The binder covers a surface of exposed strands and loops, with a helix along one edge, where hydrophobic side chains and glycines lie among acidic residues. This surface belongs to a HicB-like antitoxin domain-containing protein from Rhodospirillales, and the binder is a nanobody. Nobody has measured binding here: every structure and outcome is a computed prediction.

Target sequence: MNYTYAVVIETDDLGGFSAFFPDLPGCVGAGDSVEACFQDALDALALHLAGMIEDGDSLPAPTPLSDVEVDPDIQVAAILLASVPVTGRTMRVNITMDATLVAAIDGVTSNRSAWLADAALRALRSNR

Starting nanobody: QVQLVESGGGLVQPGGSLRLSCAASGFISGGYIMGWYRQAPGKQRELVARFVSNGYTNYADSVKGRFTISGDNAKNTVYLQMNSLKPEDTAVYYCNANEYLPGPRLRLNKYWGQGTQVTVSS

Predicted starting complex, target first:
Amino acid sequence: MNYTYAVVIETDDLGGFSAFFPDLPGCVGAGDSVEACFQDALDALALHLAGMIEDGDSLPAPTPLSDVEVDPDIQVAAILLASVPVTGRTMRVNITMDATLVAAIDGVTSNRSAWLADAALRALRSNR
Amino acid sequence: QVQLVESGGGLVQPGGSLRLSCAASGFISGGYIMGWYRQAPGKQRELVARFVSNGYTNYADSVKGRFTISGDNAKNTVYLQMNSLKPEDTAVYYCNANEYLPGPRLRLNKYWGQGTQVTVSS
């Protein structure tokens, strides 16, 4: 499952680059170039999102790139879209649903659980 | 306000080792990056190593394989283990911390320590 968030890369002009995410407080990356910092930020994003999913936290809606506001004291090297695949742990859940709805789902899939998980992911994305 | 206190510098022979530590006094909330920069005489300050609060690390090419940065989030402290030291590692080493602040506009507070001298002399 791919998730996409804006990332701001700033520099101190001393060889340090830092990445931080407007939508994900605590998710940060670092590097000695824009490219290295961006790669570290992708790794950090994947780990951060996986941890949120494991903890049952809601994922924030992404801020559009054009809406990102940065304090003018920050020296921005880049503002980019970071997109990463995230694999969460599977857990067994028990749910109660309308029997007619269950039959309709079974009519279009041979794997009820997979279909439901995919439908839930689509619904979460559309709320962004 | 956050204050950074470095320790562990000194004089060593080439091939020797030192361990620097940097403790942050005060509150660092959310995500932070702490790390080490160094400045040799007549040179510009340069990045050595950085520790991200979620455990990620990165290093300047010149120190990879020789230096190891680690952190203790409970103590807001980072350590730099410096092995196989060379004369070109001689510099004042500065601790740095970047604190990322939430809000309607993204803000970043940067903090610097006073520096600790490392001298590698043959």
């Amino acid at each position: 499952m791919n998730y996409t968030y804006a990332v701001v890369i700033e520099t101190d002009d001393l060889g340090g680059f830092s990445a931080f995410f407007p939508d994900l407080p605590g998710c940060v990356g670092a590097g000695d170039s824009v490219e290295a910092c961006f790669q570290d930020a992708l790794d950090a994003l994947a780990l951060h999102l996986a941890g949120m999913i494991e903890d049952g936290d809601s994922l924030p809606a992404p801020t559009p790139l054009s809406d990102v506001e940065v304090d003018p004291d920050i020296q921005v090297a880049a503002i980019l879209l970071a997109s990463v695949p995230v694999t969460g742990r599977t857990m067994r859940v028990n749910i109660t649903m309308d029997a007619t709805l269950v039959a309709a789902i079974d009519g279009v899939t041979s794997n009820r659980s997979a279909w439901l998980a995919d439908a839930a992911l689509r619904a979460l994305r559309s709320n962004r | 306000q956050v204050q950074l206190v470095e320790s562990g510098g000194g004089l060593v022979q080439p091939g020797g080792s030192l361990r620097l530590s940097c403790a942050a006094s005060g509150f660092i909330s959310g995500g932070y990056i702490m790390g080490w920069y160094r400045q040799a005489p007549g040179k510009q300050r340069e990045l050595v190593a950085r520790f991200v609060s979620n455990g990620y690390t990165n290093y300047a090419d010149s120190v990879k394989g020789r230096f190891t940065i680690s952190g203790d989030n409970a103590k807001n402290t980072v350590y730099l283990q410096m092995n196989s030291l060379k004369p070109e590692d001689t510099a004042v080493y500065y601790c740095n911390a970047n604190e990322y602040l939430p809000g309607p506009r993204l803000r970043l507070n940067k903090y610097w320590g006073q520096g600790t001298q490392v001298t590698v002399s043959s």

Residues are numbered sequentially along each chain, without an antibody numbering scheme. Each variant is built on the current lead, the best design so far, and compared with it.

## Positions 56 and 106

Does Tyr56→Ser + Leu106→Phe bring stronger predicted binding than the starting design has? Yes, much stronger.

In CDR2, Tyr56 lies against the target's helix at Ala44 and Leu47, whereas the small serine hydrogen-bonds to Asp40. In CDR3, Phe106 keeps leucine's contact with Pro22 and backbone bond to Asp71, loses the bond to Glu69, and reaches the target's Phe20. Either edit could drive the gain, and both enter the current lead.

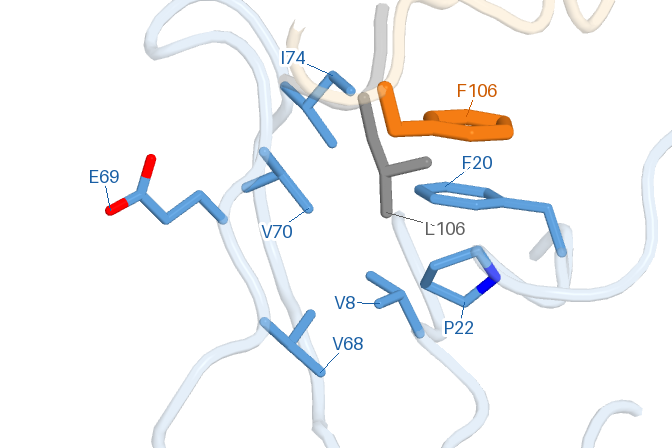
Leu106→Phe near the target's Phe20 and Pro22, with the old side chain gray, the new one orange and target residues blue. Here and below, any dashes link polar atoms that lie close in one sampled model; only those that persist from model to model count as bonds in the text.

## Position 30

Is Gly30→Glu predicted to be harmful or helpful? Helpful, apparently.

Glycine and glutamate alike only graze the target's Gly26 from CDR1, so the contacts leave the gain unexplained. Glu30 is carried forward.

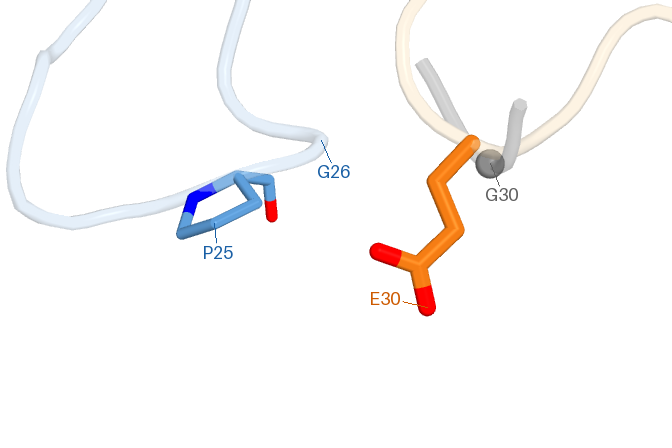
Gly30→Glu beside the target's Pro25 and Gly26.

## Positions 31 and 56

Suppose Gly31→His + Ser56→Met is introduced: what happens to predicted binding? It falls sharply.

His31 presses on the target's Gly26, which glycine only brushes. Met56 touches Ala44 but gives up the hydrogen bond to Asp40. The binder's Ile33 also leaves Ser18 and Ala30, and its Gln44 leaves Leu14, suggesting that added bulk shifts the nanobody. Neither edit is kept.

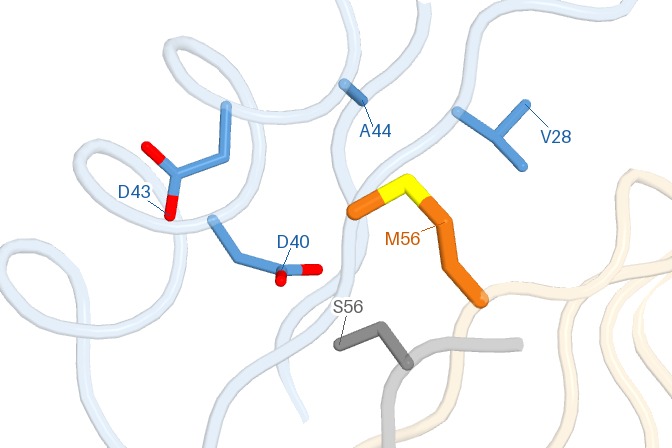
Ser56→Met near the target's Asp40, Asp43 and Ala44.

## Positions 50 and 105

Is the Arg50→Trp + Arg105→Pro variant a stronger or weaker predicted binder than the current lead? Weaker.

Arg50 in CDR2 hydrogen-bonds to the target's backbone at Phe17 and Gly31. Tryptophan covers more surface but makes neither bond, plausibly a poor trade. In CDR3, Pro105 retains arginine's contacts with Glu69 and Val70 but loses Asp71 and Pro72. Either edit may be responsible, and both are dropped.

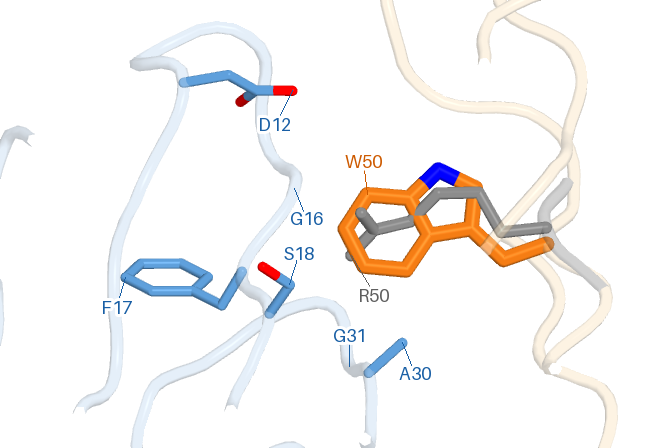
Arg50→Trp by the target's Phe17, Ser18, Ala30 and Gly31.

## Positions 31 and 105

Is the nanobody predicted to be a worse binder after Gly31→Glu + Arg105→Asp? Yes, far worse.

Glu31, like histidine before it, settles against the target's Gly26. Asp105 loses arginine's hold on the stretch from Glu69 to Pro72, perhaps repelled by its acidic side chains. The neighboring Phe106 lets go of Pro22 and Asp71, and the binder's Val52 leaves Val28. The current lead stands.

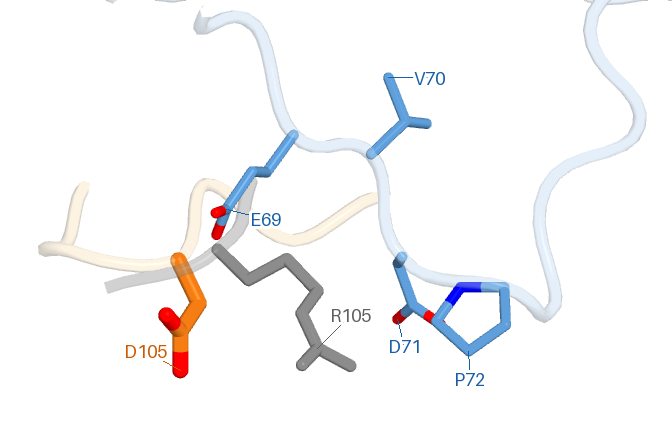
Arg105→Asp near the target's Glu69, Val70, Asp71 and Pro72.

## Position 102

Does Pro102→Trp make the nanobody a weaker predicted binder? No, a stronger one.

This CDR3 proline touches only the target's Pro25. Tryptophan spreads across Phe20, Leu24, Pro25, Gly26 and Val28, and hydrogen-bonds to the backbone of Phe21 and Pro22. A broad ring with a polar NH probably suits this mix of hydrophobic surface and exposed backbone. Nearby, the binder's Phe106 exchanges Pro22 for Ile74, and Arg105 leaves Glu69. Trp102 joins the current lead.

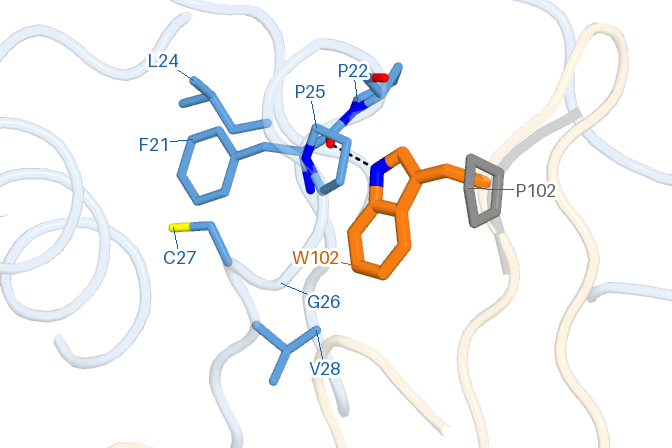
Pro102→Trp along the target's loop from Phe21 to Val28.

## Positions 52 and 105

Does Val52→Ser + Arg105→Thr strengthen predicted binding? No, it roughly matches the current lead.

Ser52 in CDR2 only skims the target's Val28, against which valine sits, and Trp102 loses that contact too. New hydrogen bonds, from the binder's Arg50 to Ser18 and Asn54 to the Val28 backbone, may compensate. At position 105, neither residue now holds the target steadily. The edits are not kept.

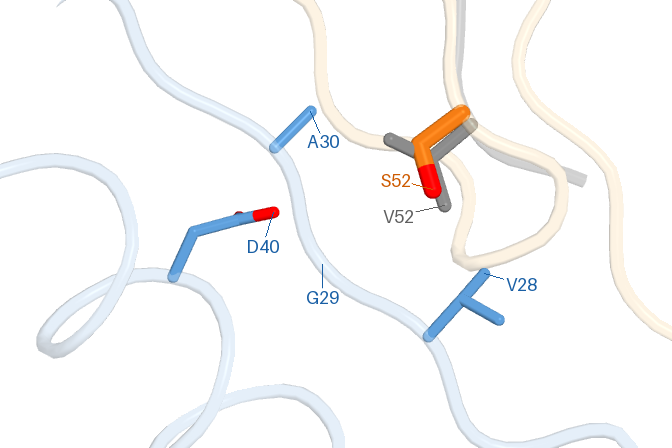
Val52→Ser near the target's Val28, Gly29 and Ala30.

## Position 110

Is Lys110→Ala harmful or helpful in the prediction? Neither, apparently.

Alanine removes CDR3's salt bridge to the target's Glu10, but the binder's Tyr100 picks up a hydrogen bond to that glutamate. The bridge may be worth little, or simply be replaceable. Lys110 stays.

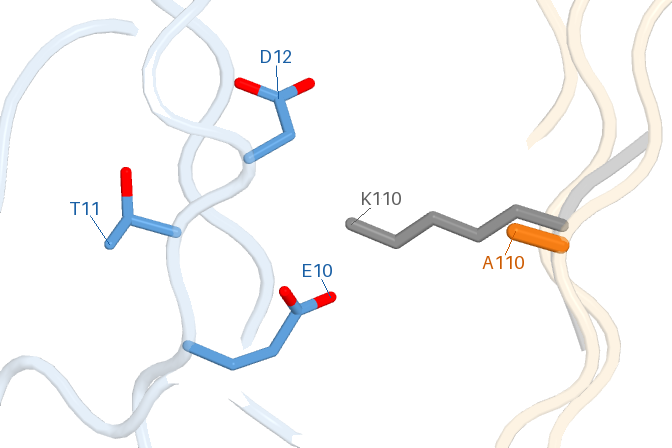
Lys110→Ala near the target's Glu10, Thr11 and Asp12.

## Position 59

What happens to predicted binding when Tyr59→Lys is introduced? It stays put.

Both CDR2 side chains make only glancing contact with the target's Asp32. Lysine offers the opposite charge but forms no salt bridge, which probably explains the indifference. Tyr59 remains.

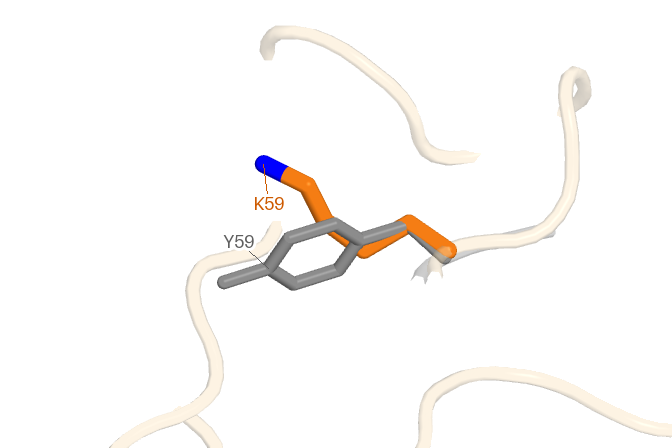
Tyr59→Lys, with no target residue close enough to be drawn.

## Position 32

Is the Tyr32→Lys variant expected to bind more strongly or more weakly? Neither; it is about on par with the current lead.

Old and new CDR1 residues both scarcely reach the target's Val28. Elsewhere, the binder's Arg50 gains a bond to Ser18 while Trp102 slips off Val28. The position seems peripheral, and Tyr32 is retained.

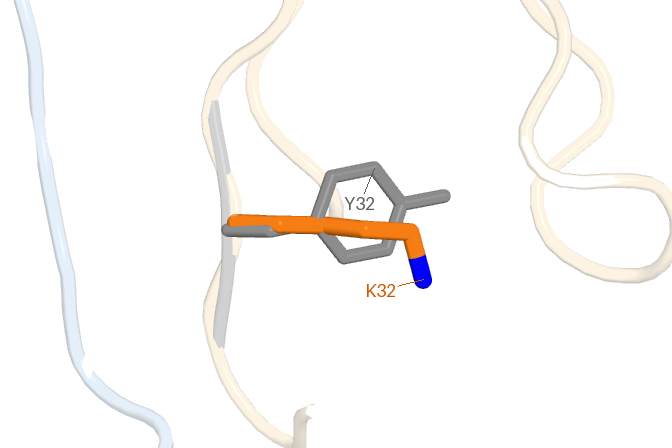
Tyr32→Lys, with no target residue near enough to show.

## Positions 58 and 100

Is predicted binding worse after Asn58→Phe + Tyr100→Trp? Yes, much worse.

In CDR2, Phe58 extends asparagine's contact with the target's Ala30 to Gly31 and Asp40. In CDR3, Trp100 still covers Phe20 and Val28 but lacks tyrosine's hydrogen bond to Ser18. The binder's Arg50 loses its bond to the Gly31 backbone, and its Leu47 leaves Asp32. The larger rings may disturb a close fit, and both are discarded.

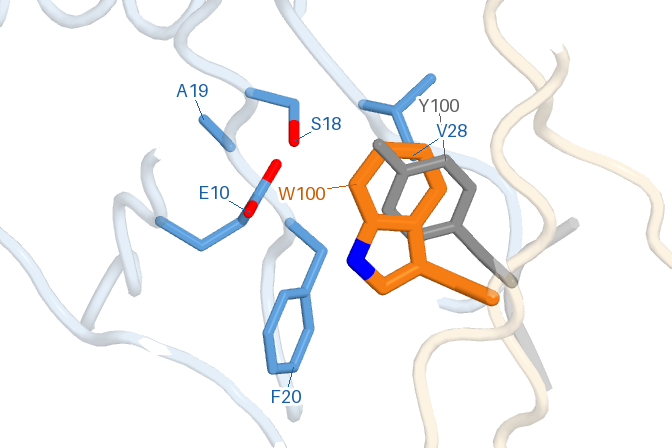
Tyr100→Trp by the target's Ser18, Phe20 and Val28.

## Positions 30 and 33

Does Glu30→Tyr + Ile33→Gly weaken predicted binding? Yes, greatly.

Tyr30 rests on the target's Pro25, which glutamate only grazes. Gly33 has no side chain to replace isoleucine against Ser18 and Ala30. The binder's Val52 and Asn58 also lose their contacts, and Arg50 its bond to Gly31. Ile33 may support this whole patch, although losing Glu30 could also matter. The current lead is unchanged.

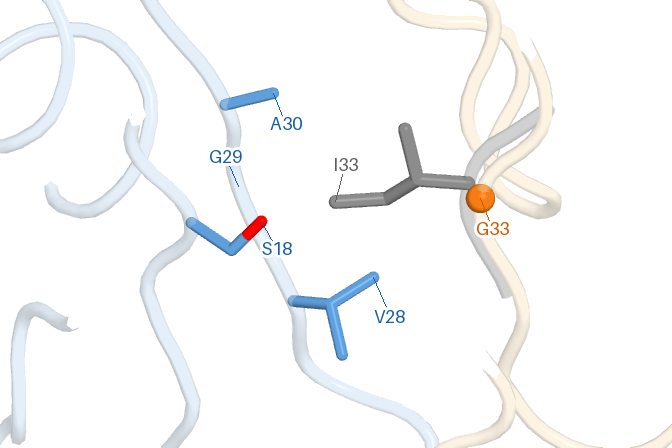
Ile33→Gly near the target's Ser18, Val28 and Ala30.

## Position 106

Does Phe106→Leu bring stronger predicted binding? No, it is about level with the current lead.

Restoring leucine keeps the contact with the target's Phe20 and gives up Ile74, so either hydrophobic residue appears adequate. This hints that Ser56 drove the first variant's gain, though Trp102 has since changed the surroundings. Phe106 stays.

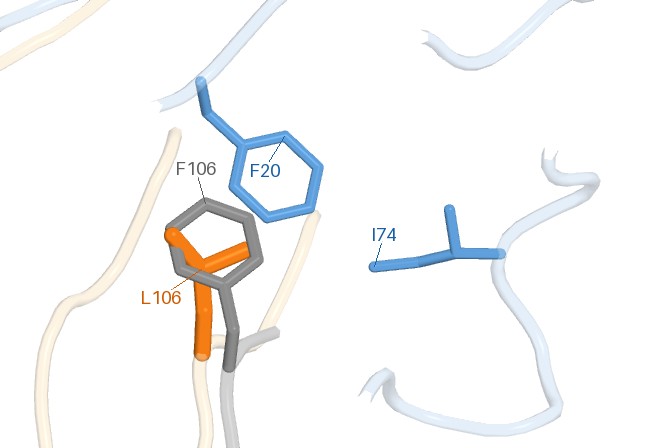
Phe106→Leu beside the target's Phe20 and Ile74.

## Positions 56 and 100

Is Ser56→Leu + Tyr100→Met predicted to harm or help? To harm, apparently.

Leu56 touches more of the target's helix, from Asp40 to Leu47, but cannot make serine's hydrogen bond. Met100 holds Val28 while losing Phe20 and the bond to Ser18. The binder's Arg50 and Asn98 now bond to Ser18, seemingly without making up the loss. Neither edit is adopted.

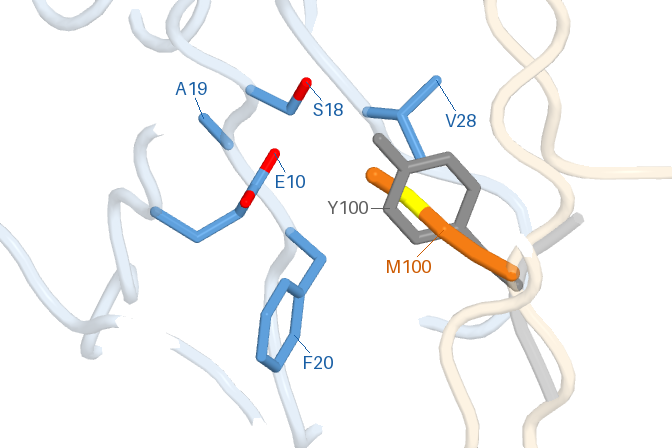
Tyr100→Met near the target's Ser18, Phe20 and Val28.

## Position 110 again

If Lys110→Arg is introduced, what happens to predicted binding? It holds steady.

Arginine preserves the positive charge and the salt bridge to the target's Glu10. As with alanine, the side chain here seems to matter little, and lysine is retained.

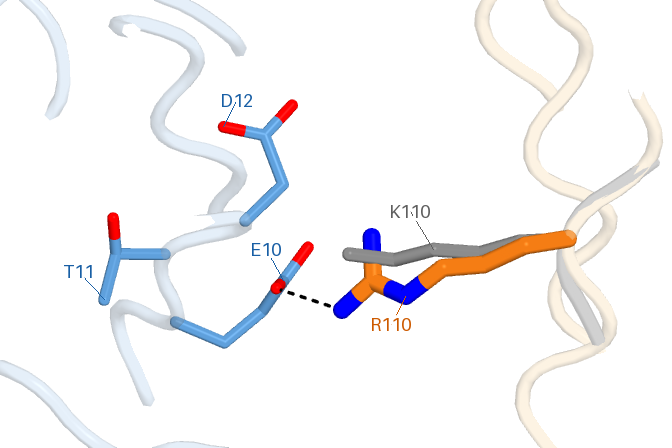
Lys110→Arg near the target's Glu10, Thr11 and Asp12.

## The resulting design

The best design carries Gly30→Glu + Tyr56→Ser + Pro102→Trp + Leu106→Phe. It has a confidently modelled interface and is predicted to bind far better than the starting nanobody.

Final nanobody: QVQLVESGGGLVQPGGSLRLSCAASGFISEGYIMGWYRQAPGKQRELVARFVSNGSTNYADSVKGRFTISGDNAKNTVYLQMNSLKPEDTAVYYCNANEYLWGPRFRLNKYWGQGTQVTVSS

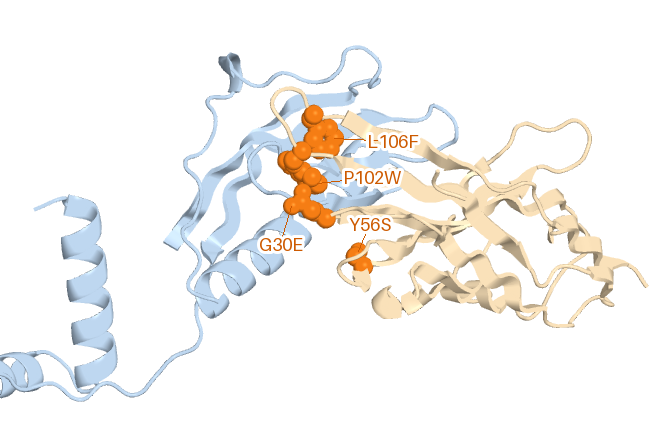
The final complex, with the target pale blue, the binder pale orange and the side chains that differ from the start as orange spheres.

## What this target wants

The predictions favor covering the target's hydrophobic patch around Phe20 and Val28 while satisfying nearby polar groups. On the binder, the clearest preference is tryptophan at 102, supported by phenylalanine or leucine at 106. Glutamate at 30 is also favored, for reasons the contacts do not reveal.

Evidence from paired edits is less certain. It points to a small hydrogen-bonding residue at 56 for the target's Asp40, Tyr100 for Ser18 and Phe20, Arg50 for the exposed backbone, and Ile33 against Ser18 and Ala30. The binder's framework residues Tyr37, Gln44, Arg45, Leu47 and Trp112 grip the target's loop around Leu14, but remain untested. Binder positions 32, 59 and 110 tolerate the substitutions tried.

The predictions argue against bulk at binder positions 31 and 58, an acid at 105, and emptying position 33, though each was tried alongside another edit. Above all, they disfavor trading hydrogen bonds for extra surface contact: touching more of this target does not reliably improve modelled binding.